Q: What is the target, and where is its site?

A: It is an SRPBCC family protein from a Chloroflexota bacterium, possibly a single domain. The site runs along a helical stretch and takes in a neighbouring strand and loop. Every structure and binding outcome here is a prediction, with no experiment behind it.

Q: The target sequence is: MTKTKFDHITVQNDIHIHASPKSALATLSSPREYPLFLPSQISDFFPSGDGFSCKLSLPLLTETFSLTRTASDNFPVQYTATDQSRLRTLSWELTPESEREIHVRLVITIKKPRGILKTILEPLVLPVHLTQMARDTLWGLKQLLEN

The starting 63-residue minibinder is: LKEIKKYLKYLIRNVPKDLRDAINFYRNNDDYDREDRRRRIREAYYRYYKYYIKLKFLLRLLD

Predicted complex (target, then binder):
């Protein structure tokens, strides 16, 4: 059995949106749409190919990250890191609930910290604030897709 | 580390606002049925309460 040298922190959040699966797929697959719904914890948006870069500003984690969309015509819509930042993936999962109601889950993966002090503090603090950021992102998406 | 204690105090001070924001997220979303909304609000309350207690405990350990 081979284990990676770096463990990851995974957080998720979800929301119900009154929108079609097609409109959600179109929005989430388009990097240029992201500034319309990304929350204030994410700034300095710059599109790049099939992805984008931004600055992430959270307690204990401030860094620039770059993501690119994996090739897919369907959910899950996934963006993966193209740099050495701690932010590794953003993944969107969709469950249709009716023709105009969907359930959207955002899953975020971050590398665990290096350093003794951060290793103690981050498990307490960072998951809470990542979950808040995911919530705010989902709220922004809901506002965008519903008008 | 005086800077770490200052930062923990800042986080503790913001917990009530963060809790209010979490609760309002569910209140302002009509797509949740009533029971689901109540459950999610209750879970948010417990999550932030536990976070608050752990932050205060850590702050006391650093004194």
């Amino acid at each position: 059995m081979t284990k990676t040298k770096f463990d990851h922190i995974t957080v998720q959040n979800d929301i119900h949106i009154h929108a079609s699966p097609k409109s959600a797929l179109a929005t989430l697959s388009s990097p240029r749409e992201y500034p319309l719904f990304l929350p204030s914890q994410i700034s300095d948006f710059f599109p790049s190919g099939d992805g984008f870069s931004c600055k992430l500003s959270l307690p204990l984690l401030t860094e620039t990250f770059s993501l690119t969309r994996t090739a897919s015509d369907n959910f899950p819509v996934q963006y993966t890191a193209t740099d050495q930042s701690r932010l590794r993936t953003l993944s969107w999962e969709l469950t249709p609930e009716s023709e105009r109601e969907i359930h959207v889950r955002l899953v975020i993966t971050i590398k665990k910290p290096r350093g003794i002090l951060k290793t103690i503090l981050e498990p307490l603090v960072l998951p809470v604030h990542l979950t808040q950021m995911a919530r705010d992102t989902l709220w922004g998406l809901k506002q965008l897709l519903e008008n | 580390l005086k800077e770490i204690k200052k930062y923990l105090k800042y986080l503790i001070r913001n917990v009530p606002k963060d809790l209010r924001d979490a609760i309002n997220f569910y209140r302002n979303n009509d797509d949740y049925d009533r029971e689901d909304r109540r459950r999610r609000i209750r879970e948010a309350y417990y999550r932030y309460y536990k976070y608050y207690i752990k932050l205060k405990f850590l702050l006391r350990l650093l004194d």

Each change is to the binder, and each mutant is built on and compared with the incumbent, the best design so far. Phe25, in the first helix, rests against target Ile15, Arg135 and Trp139. Would you expect F25W to loosen the hold?

A: Yes, it is predicted to loosen greatly. The mutant has no reliable placement, perhaps because the larger ring cannot fit between the target's strand and helix.

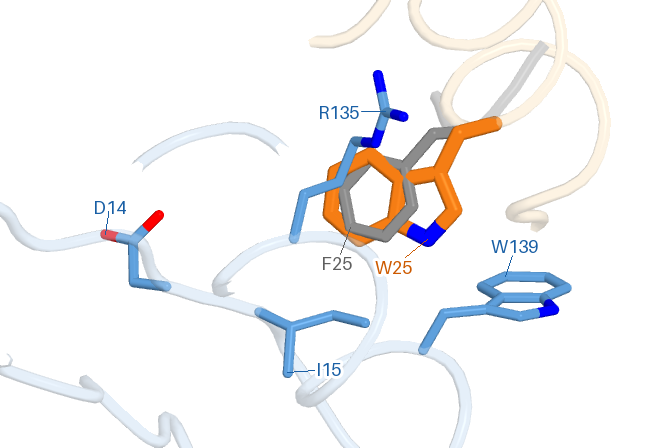
F25W near target Ile15, Arg135 and Trp139, with the old side chain gray, the new one orange and target residues blue. These views use one predicted model apiece and draw its polar contacts as dashes; the description keeps to bonds found in a majority of the models.

Q: Asn28 and Asn29 touch target Trp139, the latter also Lys142. Tyr51, in the second helix, meets target Val125 and Val128 and hydrogen-bonds to His129. Should N28S, N29M and Y51Q go forward?

A: No; they seem to undermine predicted binding severely, leaving no dependable arrangement. Losing the tyrosine ring may matter, but the changes cannot be separated.

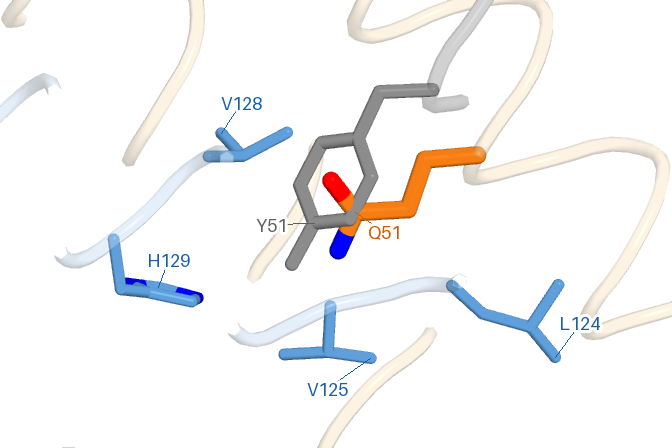
Y51Q near target Val125, Val128 and His129.

Q: Asp21, in the first helix, grazes target Arg135. Can you tell me whether D21R improves or worsens binding?

A: It improves predicted binding and becomes the incumbent. Arg21 lies against target Gln132 and forms a salt bridge with Asp136, so a long, positive side chain probably suits this spot. Binder Phe25 also gains target Leu138 and binder Tyr26 bonds to target Asn13, although binder Asp18 and Tyr48 draw away from Gln132.

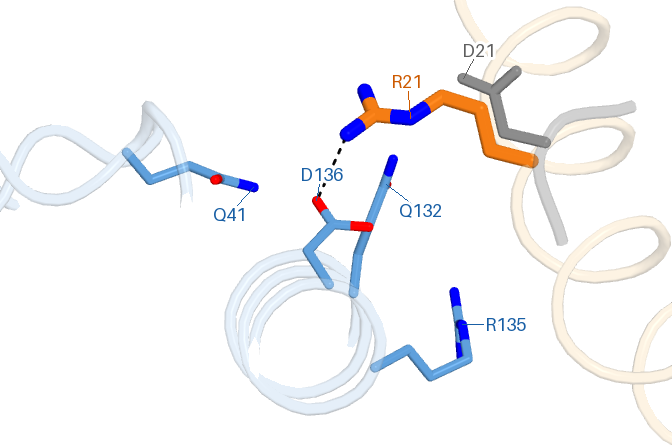
D21R near target Gln132, Arg135 and Asp136.

Q: Asp18, in the same helix, now only brushes target His129 and Gln132. Does D18Y sacrifice binding strength?

A: Yes, predicted strength falls. The ring reaches His129, but the binder loses contacts with target Leu138, Asn13 and Asp14, suggesting that the added bulk disturbs its seating.

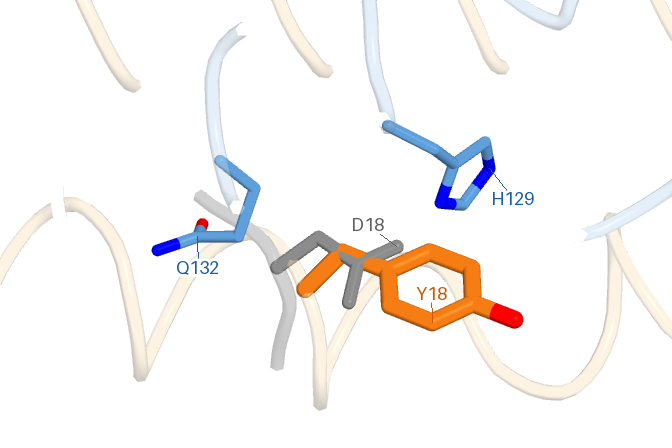
D18Y near target His129 and Gln132.

Q: In the loop, Asn29 skims target Ile15 and His16, and Asp30 skims target His18. Tyr51 covers target Leu124, Val125 and Val128 and bonds to His129. Would you expect N29D, D30P and Y51R to loosen the hold?

A: Yes, the modelled hold loosens drastically, with no trustworthy complex. Proline may distort the loop, or arginine may suit the greasy patch poorly.

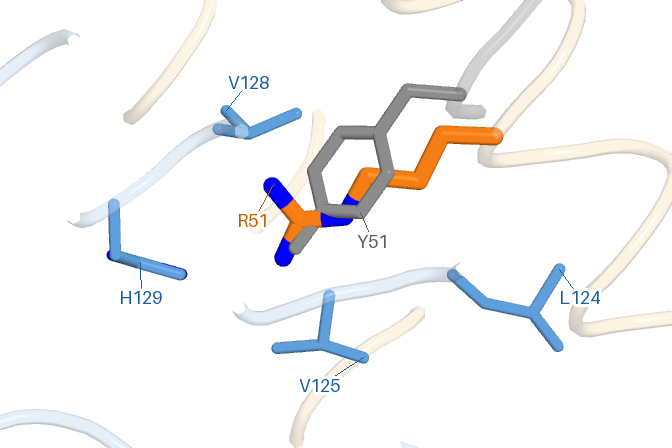
Y51R near target Leu124, Val125, Val128 and His129.

Q: Tyr7, in the first helix, lies against target Pro59 and Leu60. Asn28 touches target Trp139, and Asn29 skims the strand. Should Y7F, N28R and N29D go forward?

A: Yes; they seem to boost predicted binding, and all join the incumbent. Phe7 and Arg28 keep the same partners, while Asp29 settles against target Ile15 and His16, hydrogen-bonding to the histidine's side chain and backbone. That may anchor the loop, though no single change can claim the gain.

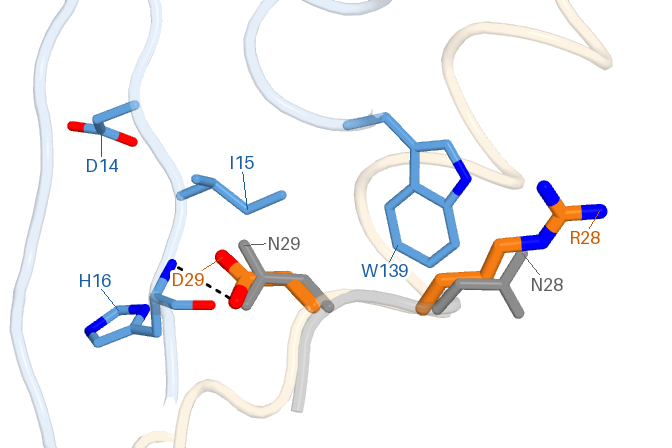
N29D and N28R near target Ile15, His16 and Trp139.

Q: Leu11, in the first helix, contacts target Pro59 and Val125. Asp36 and Lys50, in the second, have no lasting partners. Do L11F, D36E and K50Y improve or worsen binding?

A: They worsen predicted binding. Phe11 additionally reaches target Leu60 and His129, but binder Phe7 loses Pro59 and binder Tyr51 loses its His129 bond, hinting at crowding. Glu36 and Tyr50 find no partners.

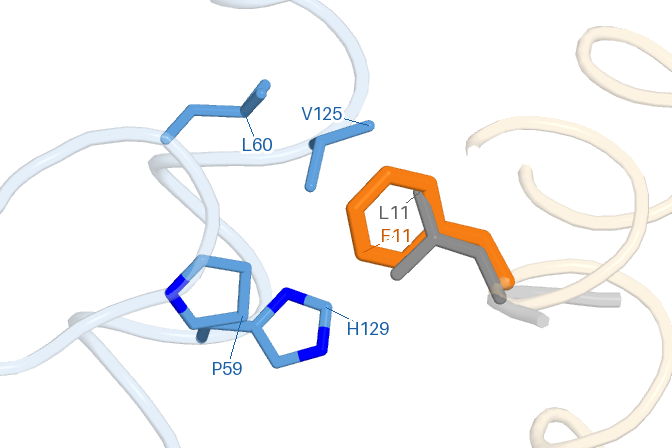
L11F near target Pro59, Leu60, Val125 and His129.

Q: Asp29 bonds to target His16, loop residue Tyr32 grazes target His18, and Tyr51 covers the target's valine patch. Do D29Y, Y32N and Y51A sacrifice strength?

A: Yes, heavily, in the prediction, and no convincing placement emerges. Removing both the aspartate's hydrogen bonds and the ring at 51 may weaken separate anchors at once.

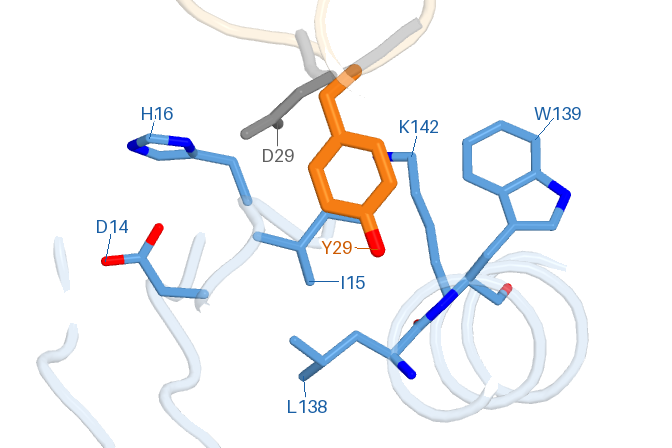
D29Y near target Ile15, His16 and Trp139, with the mutant laid onto the earlier design's pose.

Q: Leu11 meets target Pro59 and Val125, Asp18 brushes target His129, and second-helix Lys54 leans on target Leu124. Would you expect L11F, D18Y and K54R to loosen the hold?

A: Yes, it is predicted to loosen sharply. Both new rings might compete for room near His129, but with no reliable complex that remains a guess.

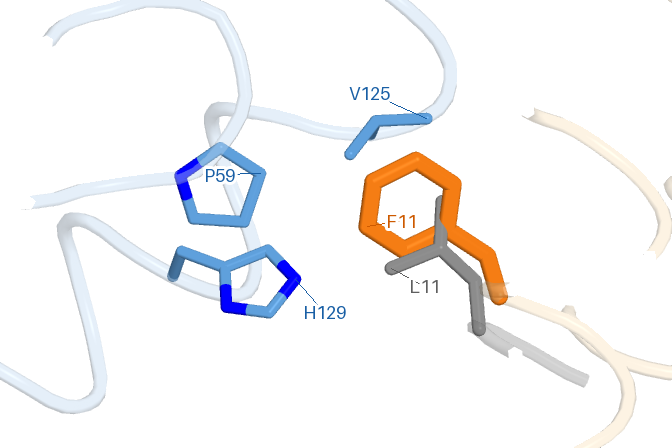
L11F near target Pro59, Val125 and His129.

Q: Asp18 and Tyr32 make only glancing contacts, while second-helix Arg40 forms a salt bridge with target Asp14. Should D18Y, Y32T and R40N go forward?

A: No; they seem to undermine predicted binding badly. Tyr18 reaches target His129, Thr32 merely skims target His16, and Asn40 has no partner. Binder Asp29 also loses its bond to the target backbone, so a weaker grip on the strand is a plausible cause.

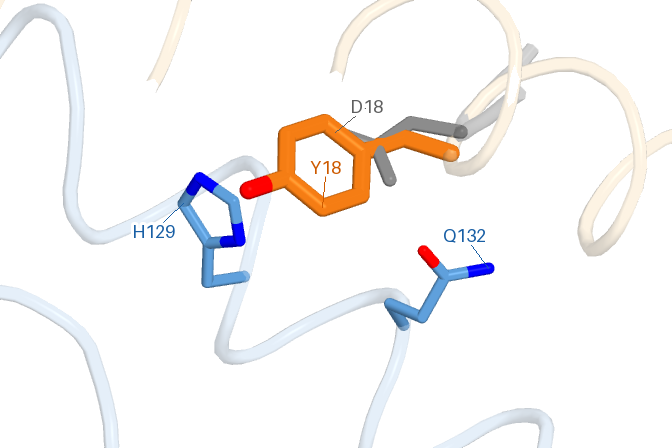
D18Y near target His129 and Gln132.

Q: Tyr32 just grazes target His18. Does Y32W alone improve or worsen binding?

A: Neither; it looks neutral in the prediction, so the incumbent stays. Trp32 lies across target Asp14 and His16, and binder Asp31 gains target His18. Binder Asp30, however, loses its links to target His18 and Lys142, which may cancel the benefit.

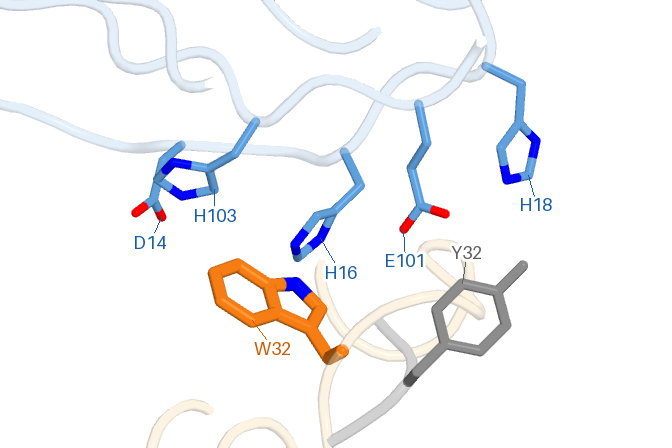
Y32W near target Asp14, His16 and His18.

Q: Leu11 sits against target Pro59 and Val125. Does L11F by itself sacrifice strength?

A: Yes, predicted strength drops. Phe11 again adds target Leu60 and His129, while binder Phe7 leaves Pro59 and binder Tyr51 loses its hydrogen bond. The ring alone reproduces those losses, so it probably gains its contacts by displacing its neighbours.

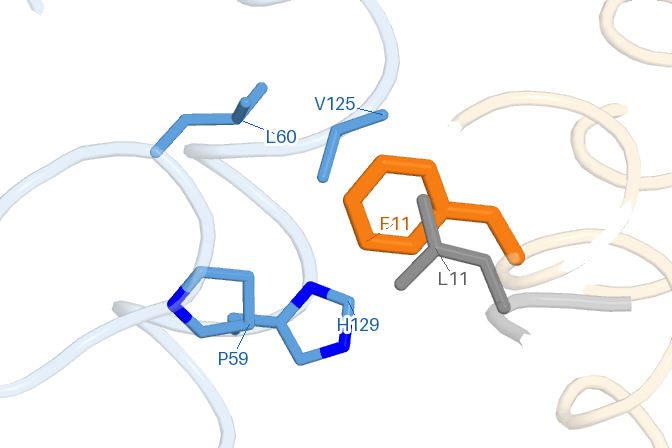
L11F near target Pro59, Leu60, Val125 and His129.

Q: Leu11 touches target Pro59 and Val125, Asp29 bonds to target His16, and Tyr51 bonds to target His129. Would you expect L11W, D29L and Y51W to loosen the hold?

A: Yes, the computed hold is far looser. Trp11 reaches His129, and Trp51 keeps the target valines but bonds to the backbone of target Leu124 instead. Leu29 touches target Ile15, Trp139 and Lys142 without bonding to His16. Extra bulk apparently cannot replace the original polar links.

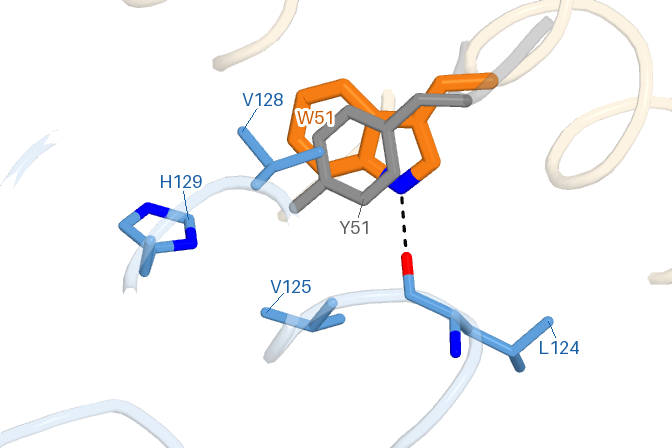
Y51W near target Leu124, Val125, Val128 and His129.

Q: Tyr32 grazes target His18, while Asp36 and Ala44, both in the second helix, lack steady partners. Should Y32W, D36E and A44V go forward?

A: Yes; they seem to boost predicted binding and make the new incumbent. Trp32 spans target Asp14, Ile15 and His16, and binder Asp29 shifts from the strand to target Trp139 and a salt bridge with Lys142. Since Y32W alone looks neutral, the other changes presumably contribute. Neither Glu36 nor Val44 engages the target, so the contacts do not explain how.

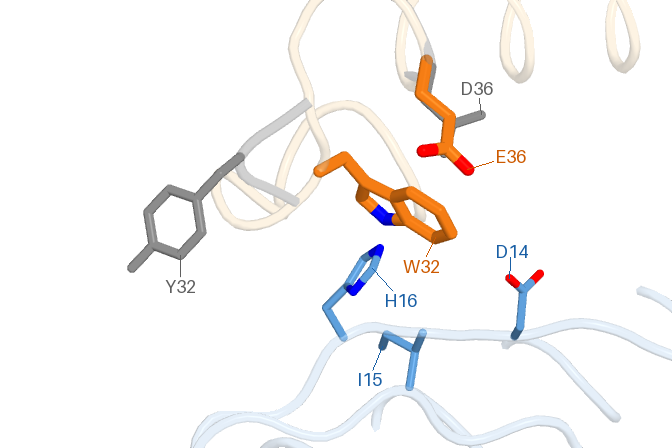
Y32W and D36E near target Asp14, Ile15 and His16, with the old binder laid onto the new pose.

Q: Asp29 now pairs with target Lys142. In the second helix, Tyr48 touches target Val128, and Leu58 skims target Leu121 and Leu124. Do D29E, Y48T and L58M improve or worsen binding?

A: They worsen predicted binding. Glu29 keeps the charge but loses the salt bridge, and Thr48 no longer reaches the target. Met58 finds target Ile120, apparently too little to compensate.

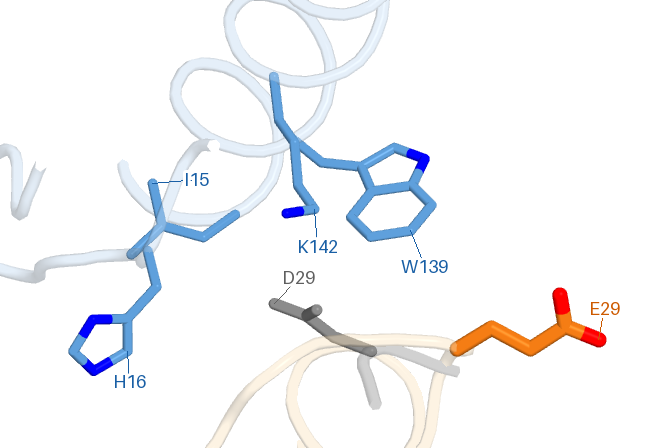
D29E near target Trp139 and Lys142.

Q: Arg21 meets target Gln132 and Asp136, first-helix Tyr26 bonds to target Asn13, and second-helix Leu55 touches target Leu124. Do R21E, Y26W and L55I sacrifice strength?

A: Yes, a great deal of predicted strength. Glu21 and Ile55 lose contact, and Trp26 only brushes target Asn13 and Asp14. An acid facing Asp136 is a likely liability, consistent with the gain from D21R, though the other losses may count too.

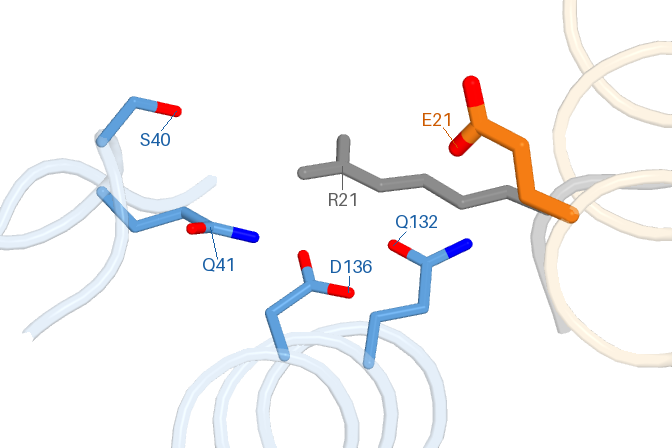
R21E near target Gln132 and Asp136.

Q: Ala22, in the first helix, skims target Gln132 and Arg135. Trp32 covers the target strand, and Arg40 pairs with target Asp14. Would you expect A22L, W32R and R40Y to loosen the hold?

A: Yes, the predicted hold loosens greatly, and the binder shifts. Leu22 meets Gln132, Arg32 moves to target His18, and Tyr40 bonds to the Asp14 backbone while contacting target Ile15, Arg135 and Trp139. Binder Phe25 loses Ile15, suggesting that the tyrosine intrudes on its space.

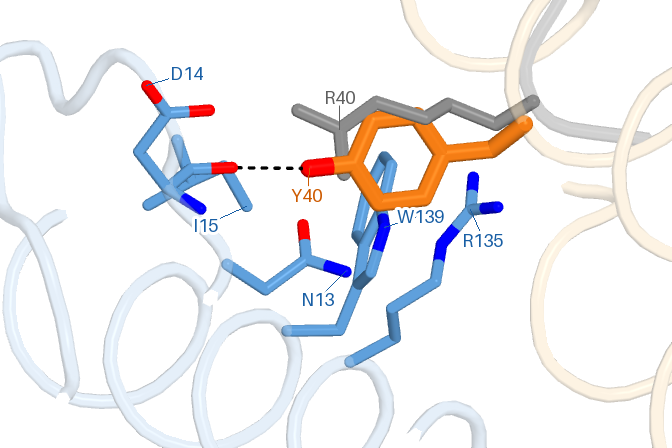
R40Y near target Asp14, Ile15, Arg135 and Trp139, with the old binder laid onto the new pose.

Q: Leu55 rests on target Leu124. Should L55F go forward?

A: No; it seems to undermine predicted binding. Phe55 adds target Val125 just as binder Tyr51 loses it, so the ring probably displaces a useful contact.

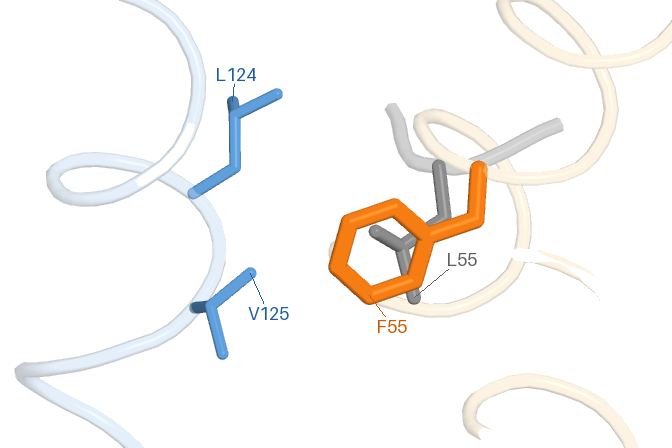
L55F near target Leu124 and Val125.

Q: Which design is best overall?

A: The one carrying Y7F, D21R, N28R, N29D, Y32W, D36E and A44V. It is predicted to bind far better than the start, with a confidently modelled interface. Its sequence is: LKEIKKFLKYLIRNVPKDLRRAINFYRRDDDWDREERRRRIREVYYRYYKYYIKLKFLLRLLD

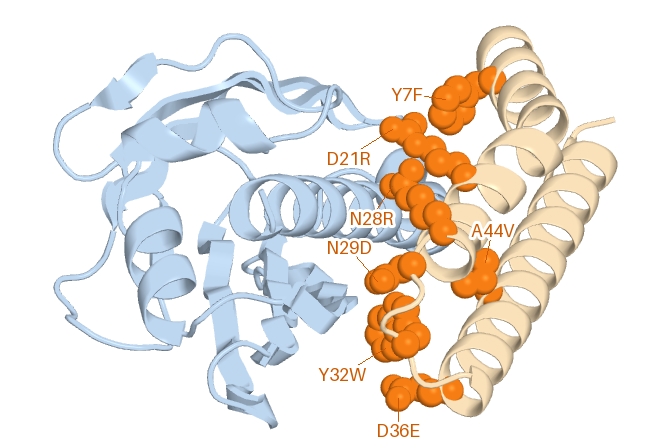
The whole final complex, with the target pale blue, the binder pale orange and side chains that differ from the start as orange spheres.

Q: What does this target want from a binder?

A: The predictions favor close-fitting nonpolar side chains: binder Ile4 against target Leu117, Phe7 and Leu11 against the target's Pro59 loop, Leu55 against target Leu124, and Phe25 between target Ile15 and Trp139. They retain binder Tyr48 on target Val128, and Tyr51 on the same patch with a bond to His129, although neither is ever changed alone.

Around these, they favor complementary charges: binder Arg21 for target Asp136, Asp29 for target Lys142, and Arg40 for target Asp14. The case is clearest at 21. Binder Tyr26 and Trp32 engage the target strand, though the tryptophan brings no predicted gain by itself.

They disfavor an acid at 21 and added aromatic bulk at 11, 18, 25 or 55, where a bigger ring tends to cost existing contacts or the placement itself.